The target was phosphatidylethanolamine-binding protein.

Target sequence: MEAHAISPDVVDVIPAQVIKVKYGDLEVNMGNTLTPAQVKDPPTSVSWPVEEGALYTLLMTDPDAPCRAEPKLREWHHWIVVNIPGCDISKGDVKMEYMGSAPPQGTKLHRYTFLVYKQPGKINYIDQAVCSQPGFERARRNAREMAAKYNLGNPVAGNLFQAEYVETKTHGCCK

Starting binder: NEYLDGLARGDLTEQEKRYLIAFVEADALDLLNEHKMSPEEREKMRRDRRAMFRILAEKYPGVLAGLRRRYPWLQ

Modelled complex:
Amino acid sequence: MEAHAISPDVVDVIPAQVIKVKYGDLEVNMGNTLTPAQVKDPPTSVSWPVEEGALYTLLMTDPDAPCRAEPKLREWHHWIVVNIPGCDISKGDVKMEYMGSAPPQGTKLHRYTFLVYKQPGKINYIDQAVCSQPGFERARRNAREMAAKYNLGNPVAGNLFQAEYVETKTHGCCK
Amino acid sequence: NEYLDGLARGDLTEQEKRYLIAFVEADALDLLNEHKMSPEEREKMRRDRRAMFRILAEKYPGVLAGLRRRYPWLQ
Repeated sequence: MEAHAISPDVVDVIPAQVIKVKYGDLEVNMGNTLTPAQVKDPPTSVSWPVEEGALYTLLMTDPDAPCRAEPKLREWHHWIVVNIPGCDISKGDVKMEYMGSAPPQGTKLHRYTFLVYKQPGKINYIDQAVCSQPGFERARRNAREMAAKYNLGNPVAGNLFQAEYVETKTHGCCK
Repeated sequence: NEYLDGLARGDLTEQEKRYLIAFVEADALDLLNEHKMSPEEREKMRRDRRAMFRILAEKYPGVLAGLRRRYPWLQ
């Protein structure tokens, strides 16, 4: 995470713990490259070191929208789950449904960053999107502002992968 | 602009549509602070907006009409 400038681009402090994120047999590993096809659906496994009785917030964010060189839409939030007991995401409150990574052609690598925050207690998450059309509801978000609003502190665990556009011309005859 | 040129080439994916709409909405909000921009920045914004509107007018005219109603200061 440090080598990819997630601090200061998304967070003030790099988390000391690692989120284990798997897409089937593929593991997210601190900036490795995955393809849009590989991450189209939600991860099949997500875990992190938990404290007994704690609730957690999971955020997946892209600071590089539409591209890292000119991130006019920073940040694009891809997934938000709050009030997660331990690391059982299925029991949390989904506040932003998982959206797979599909960076546009010509925008190079984007950093898809997972962050976990330990909550001070149960939270009543209220979506802070500016009143806008469906595309903008994920854009111009800010992980620091979310963390400050709900007193989440610094993230306790993190991980990232990178992805870029991959041409999907796989419709050859007889395949 | 390479990004916008890429969008003009063919049919957009759902993700590319979402990004294009979001880019127009970001432009509309940034226009509220146009007075803080250099003449060069303003001109770049106008060029990019014309390119985006051309794509929307051709492929998604209903979306463009909705954006203009929501953000009447877009020209």

All structures and binding outcomes here were computed, not measured.

## Trial 1: Lys59Arg

Introduced into the starting binder, Lys59Arg produced no net change in predicted binding. Neither side chain at this helix 3 position made lasting contact with the target, and the swap was dropped.

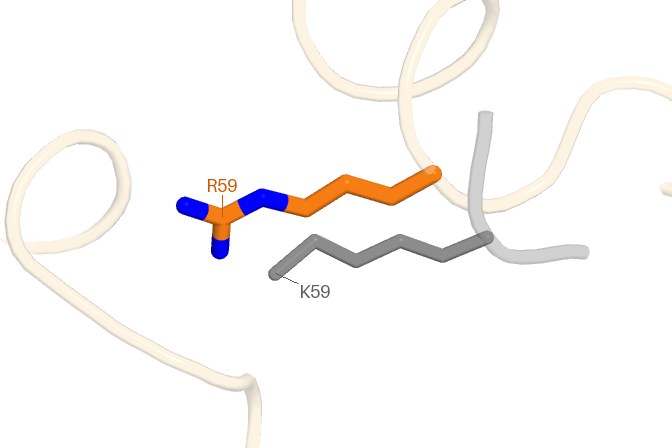
Lys59Arg, with the old side chain gray and the new one orange; target residues, blue in other close-ups, are too distant to appear. Throughout, dashed lines are the polar contacts of just the one model drawn; the text follows the consensus of the predictions, so the two can differ.

## Trial 2: Arg9Leu + Ala22Leu

Arg9Leu + Ala22Leu seemed to hurt predicted binding badly. Arg9, on helix 1, had no stable target contact, while Ala22, on helix 2, nestled against the target's Leu73, Trp76 and Phe136. The variant could not be placed reliably and was discarded. Leucine may have overcrowded alanine's niche, though neither swap was tested alone.

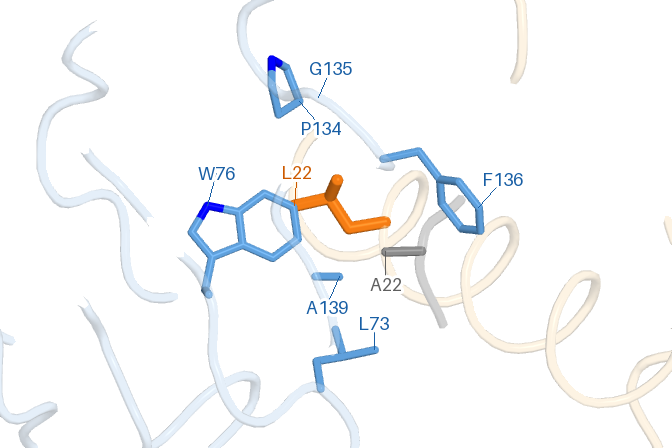
Ala22Leu near the target's Leu73, Trp76 and Phe136.

## Trial 3: Ala22Trp

Once Ala22Trp was introduced, the design became a far weaker predicted binder. Alanine's contacts gave way to an uncertain binding position, suggesting that a space suited to a methyl group could not take tryptophan's double ring. Alanine stayed.

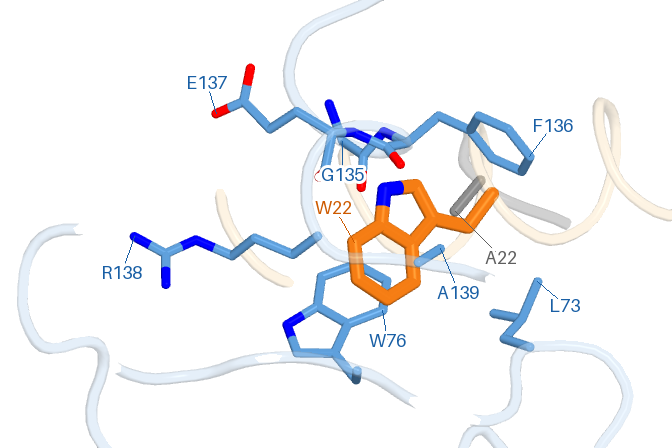
Ala22Trp overlaid on the earlier pose, with the target's Leu73, Trp76 and Phe136.

## Trial 4: Gln15Asp

With Gln15Asp, predicted binding held. On helix 2, glutamine had touched the target's Met99 and Ala102 and hydrogen-bonded to its Gly100 backbone. The shorter aspartate kept only the Ala102 contact, but a new hydrogen bond from binder Arg70 to target Gln133 may have compensated. The swap was not kept.

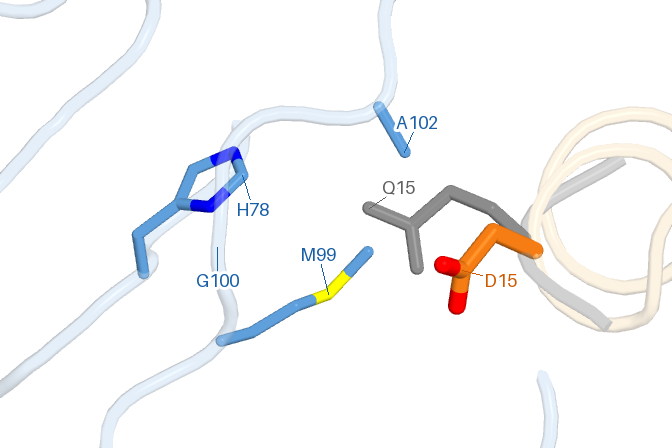
Gln15Asp beside the target's Met99, Gly100 and Ala102.

## Trial 5: Glu2Gln + Arg9Trp

Glu2Gln + Arg9Trp produced a large loss in predicted binding and was dropped. Neither original helix 1 residue had consistently touched the target, and the variant gave no trustworthy complex, so the contacts did not explain the loss.

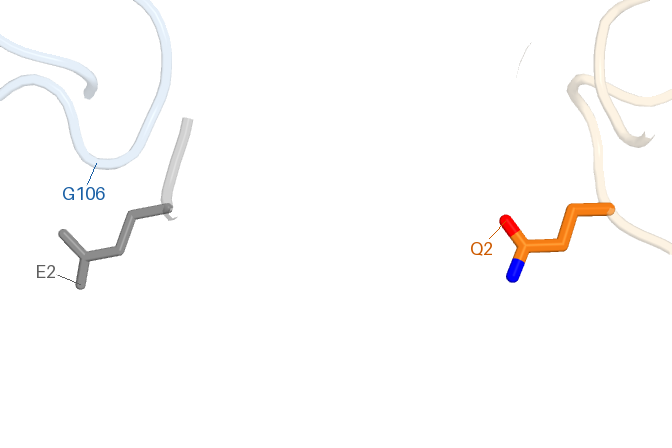
Glu2Gln overlaid on the earlier pose, near the target's Gly106.

## Trial 6: Ala22Ser + Arg70Lys

Ala22Ser + Arg70Lys looked neutral for predicted binding. Serine still touched the target's Leu73 and Trp76, probably because it is nearly as small as alanine, but lost Phe136. On helix 4, lysine gave up arginine's contact with target Gln133, while binder Glu2 gained a salt bridge to target Lys108. Neither swap was carried forward.

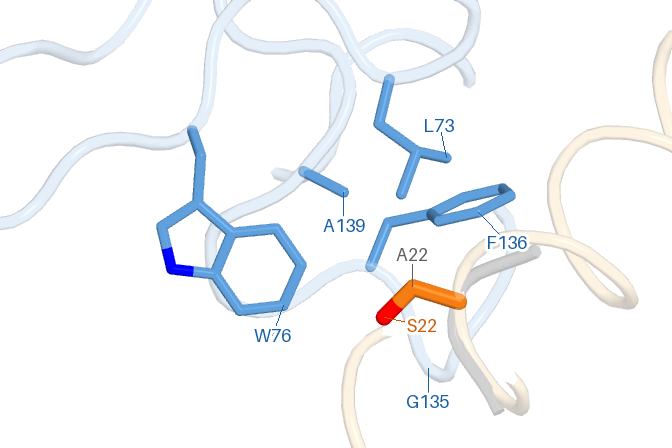
Ala22Ser among the target's Leu73, Trp76 and Phe136.

## Trial 7: Arg9Ala + Leu29Met

After Arg9Ala + Leu29Met, the binder was predicted to be neither tighter nor weaker. Position 9 still had no regular partner on the target. On helix 2, methionine lost leucine's contact with target Phe136, at no apparent net cost. The starting binder remained the best design so far.

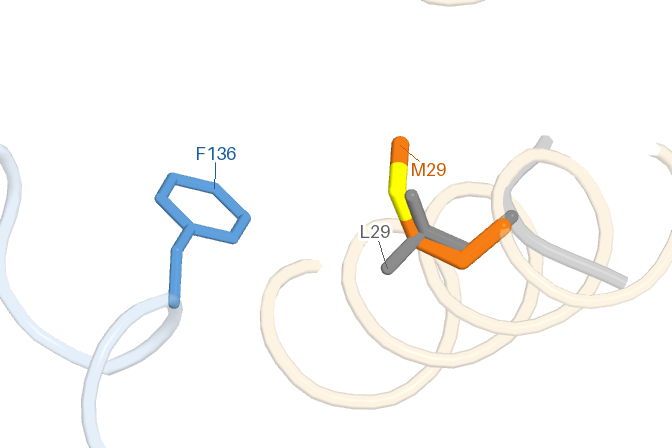
Leu29Met next to the target's Phe136.

## Trial 8: Glu25Tyr + Asp30Trp

With Glu25Tyr + Asp30Trp, predicted binding worsened sharply. On helix 2, Glu25 had leaned on target Phe136, and Asp30 had formed a salt bridge with target Arg140. The variant had no dependable placement and was rejected. Added bulk, the lost charge pairing or both could have been responsible.

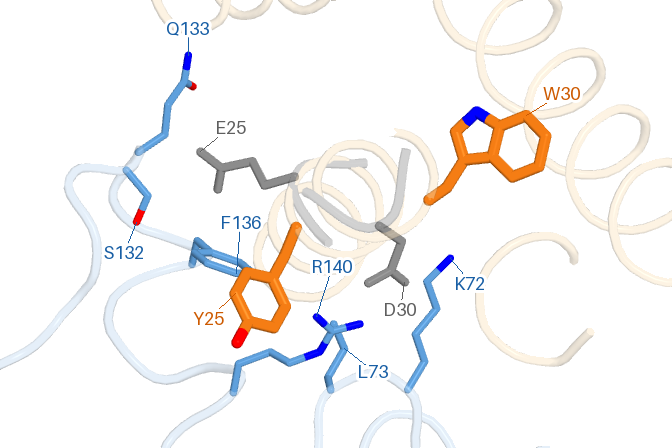
Glu25Tyr + Asp30Trp overlaid on the earlier pose, with the target's Lys72, Phe136 and Arg140.

## Trial 9: Glu25Leu

Introduced alone, Glu25Leu produced a gain in predicted binding. Like glutamate, leucine rested against target Phe136, but its nonpolar side chain probably suited that aromatic ring better than a charged one. A salt bridge also appeared between binder Glu2 and target Lys108. This became the best design so far.

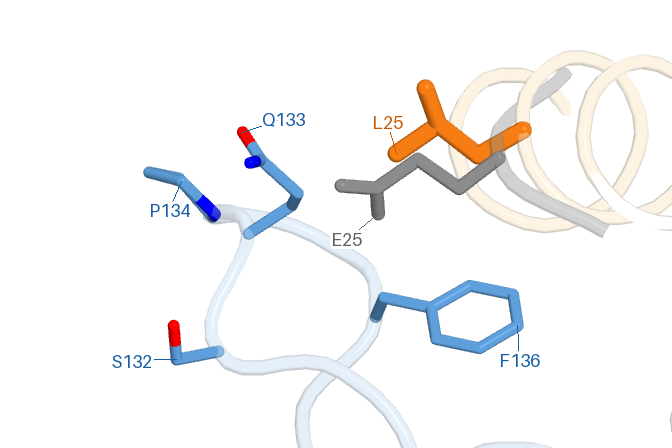
Glu25Leu beside the target's Gln133, Pro134 and Phe136.

## Trial 10: Tyr19Ile

Tyr19Ile seemed to help predicted binding. From helix 2, tyrosine had contacted the target's Ala65, Pro66, Trp76 and Pro104. Isoleucine kept Trp76 and Pro104 and traded the others for Ala102. A compact, branched side chain may have fitted this nonpolar patch better, with no hydroxyl to accommodate. The swap joined Glu25Leu in the best design so far.

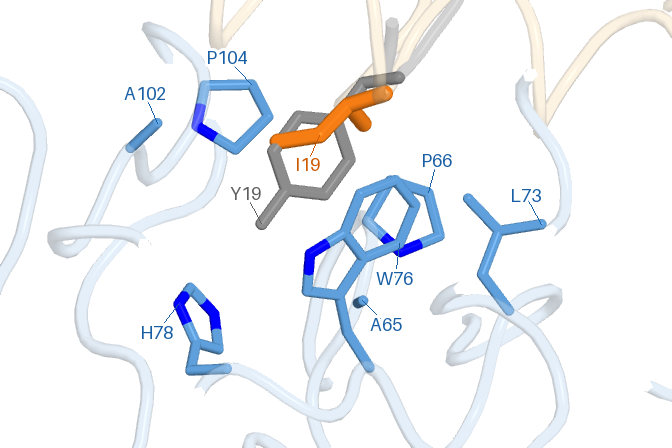
Tyr19Ile among the target's Pro66, Trp76, Ala102 and Pro104.

## Trial 11: Leu25Tyr

Once Leu25Tyr was in place, the binder became much weaker in the prediction. Leucine had lain against the target's Gln133 and Phe136, whereas the tyrosine variant found no convincing fit. Both variants with tyrosine here had fared badly, suggesting that its ring was too bulky. Leucine stayed.

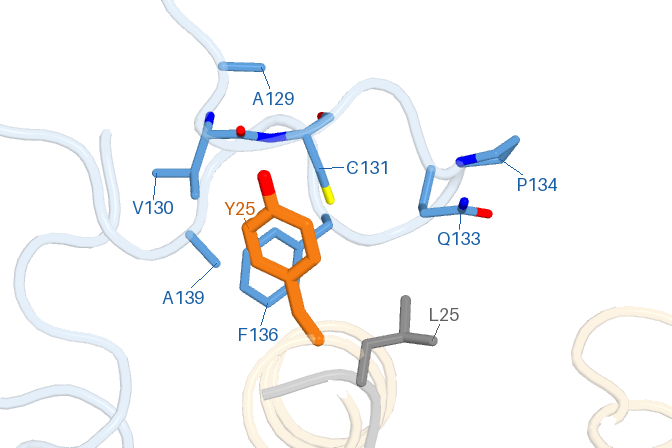
Leu25Tyr overlaid on the earlier pose, near the target's Cys131, Gln133 and Phe136.

## Trial 12: Ala22Phe

For Ala22Phe, predicted binding fell steeply, and the swap was discarded. Alanine had still been tucked against the target's Leu73, Trp76 and Phe136, and replacing it left the complex uncertain. Phenylalanine matched those neighbours in hydrophobicity, so size was again the likely problem.

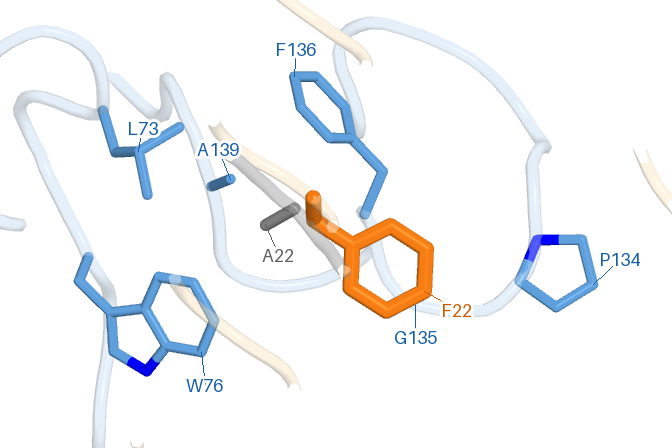
Ala22Phe overlaid on the earlier pose, with the target's Leu73, Trp76 and Phe136.

## Trial 13: Leu29Val

Added to the best design so far, Leu29Val produced a large loss in predicted binding. Leucine had touched target Phe136, while valine's contacts could not be assigned. Losing that contact would not by itself explain the result, since methionine had been tolerated without it. Valine branches next to the backbone and may have unsettled the helix. Leucine was retained.

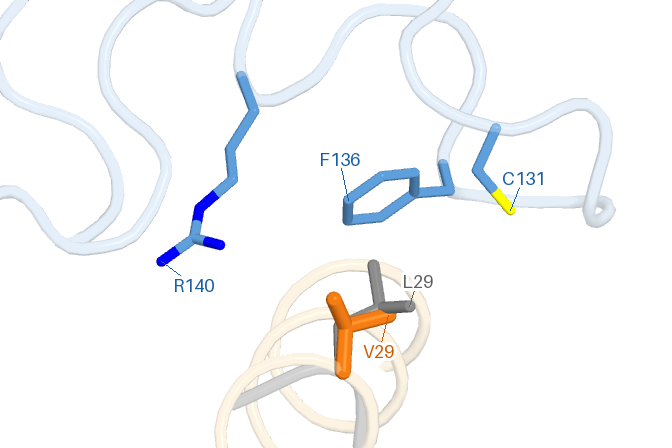
Leu29Val near the target's Cys131, Phe136 and Arg140.

## Trial 14: Gln15Asn + Leu25Ile

Gln15Asn + Leu25Ile appeared to improve predicted binding, and both swaps were kept. Asparagine preserved glutamine's contact with target Met99, while isoleucine stayed on target Phe136 but no longer reached Gln133. Neither gained a partner, so the contacts left the improvement unexplained, and neither swap could be credited alone.

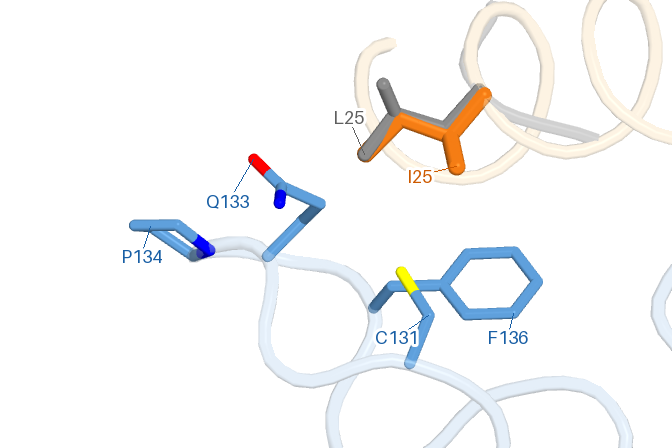
Leu25Ile beside the target's Gln133, Pro134 and Phe136.

## Trial 15: Glu16Tyr + Leu29Arg

With Glu16Tyr + Leu29Arg, the design became a weaker predicted binder. On helix 2, Glu16 had grazed the target's Ala102, Pro103 and Tyr165, and tyrosine made no lasting contact. Arg29 kept leucine's contact with target Phe136 and added a hydrogen bond to Gln133.

Elsewhere, binder Tyr3 left target Pro104 and picked up Cys67 and Glu70, while binder Leu7 reached Pro104. The binder's Ile19 and Phe23 lost target Ala102 and Pro66, respectively. This rearrangement may have outweighed the new hydrogen bond. Both swaps were dropped.

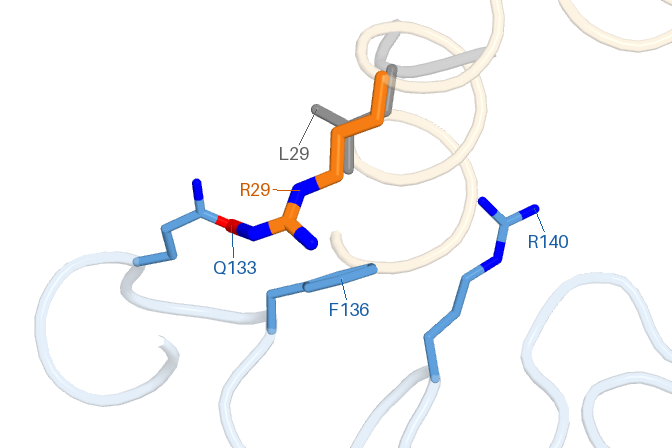
Leu29Arg with the target's Gln133, Phe136 and Arg140.

## What this target wants

The best design overall came from trial 14. It differed from the start by Gln15Asn + Tyr19Ile + Glu25Ile and had far better predicted binding, with a confidently modelled interface.

Final binder: NEYLDGLARGDLTENEKRILIAFVIADALDLLNEHKMSPEEREKMRRDRRAMFRILAEKYPGVLAGLRRRYPWLQ

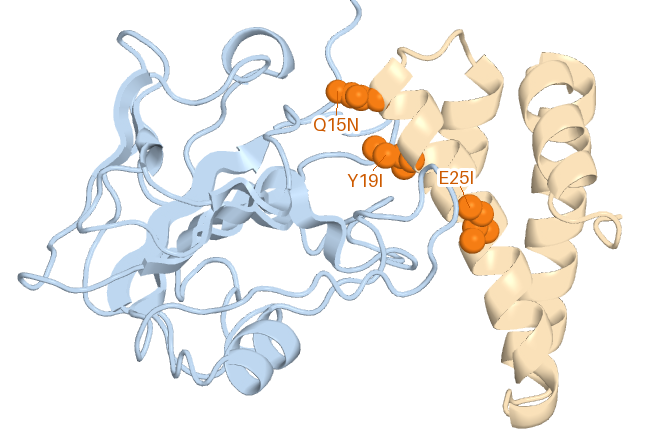
The final complex, with the target pale blue, the binder pale orange and side chains that differ from the start as orange spheres.

The predictions favored a largely nonpolar face on binder helix 2, with side chains of modest size. That meant isoleucine at 19 against the target's Trp76, Ala102 and Pro104, and leucine or isoleucine at 25 against target Phe136, which binder Ala26 and Leu29 also touched. Position 22 needed to stay small, with alanine or serine beside the target's Leu73 and Trp76.

Around this core, the binder's Asn15 met target Met99, Arg18 met target Trp76, and Tyr3 and Phe23 met target Pro66. Salt bridges joined the binder's Glu2, Asp30 and Lys44 to the target's Lys108, Arg140 and Glu70, respectively, though none was tested in isolation.

The predictions most clearly disfavored aromatic rings at 22, tyrosine at 25 and valine at 29. Leucine at 22 and tryptophan at 30 were also suspect, but appeared only in paired swaps. Overall, the predictions favored matching the shape of the target's nonpolar surface over adding bulk to it.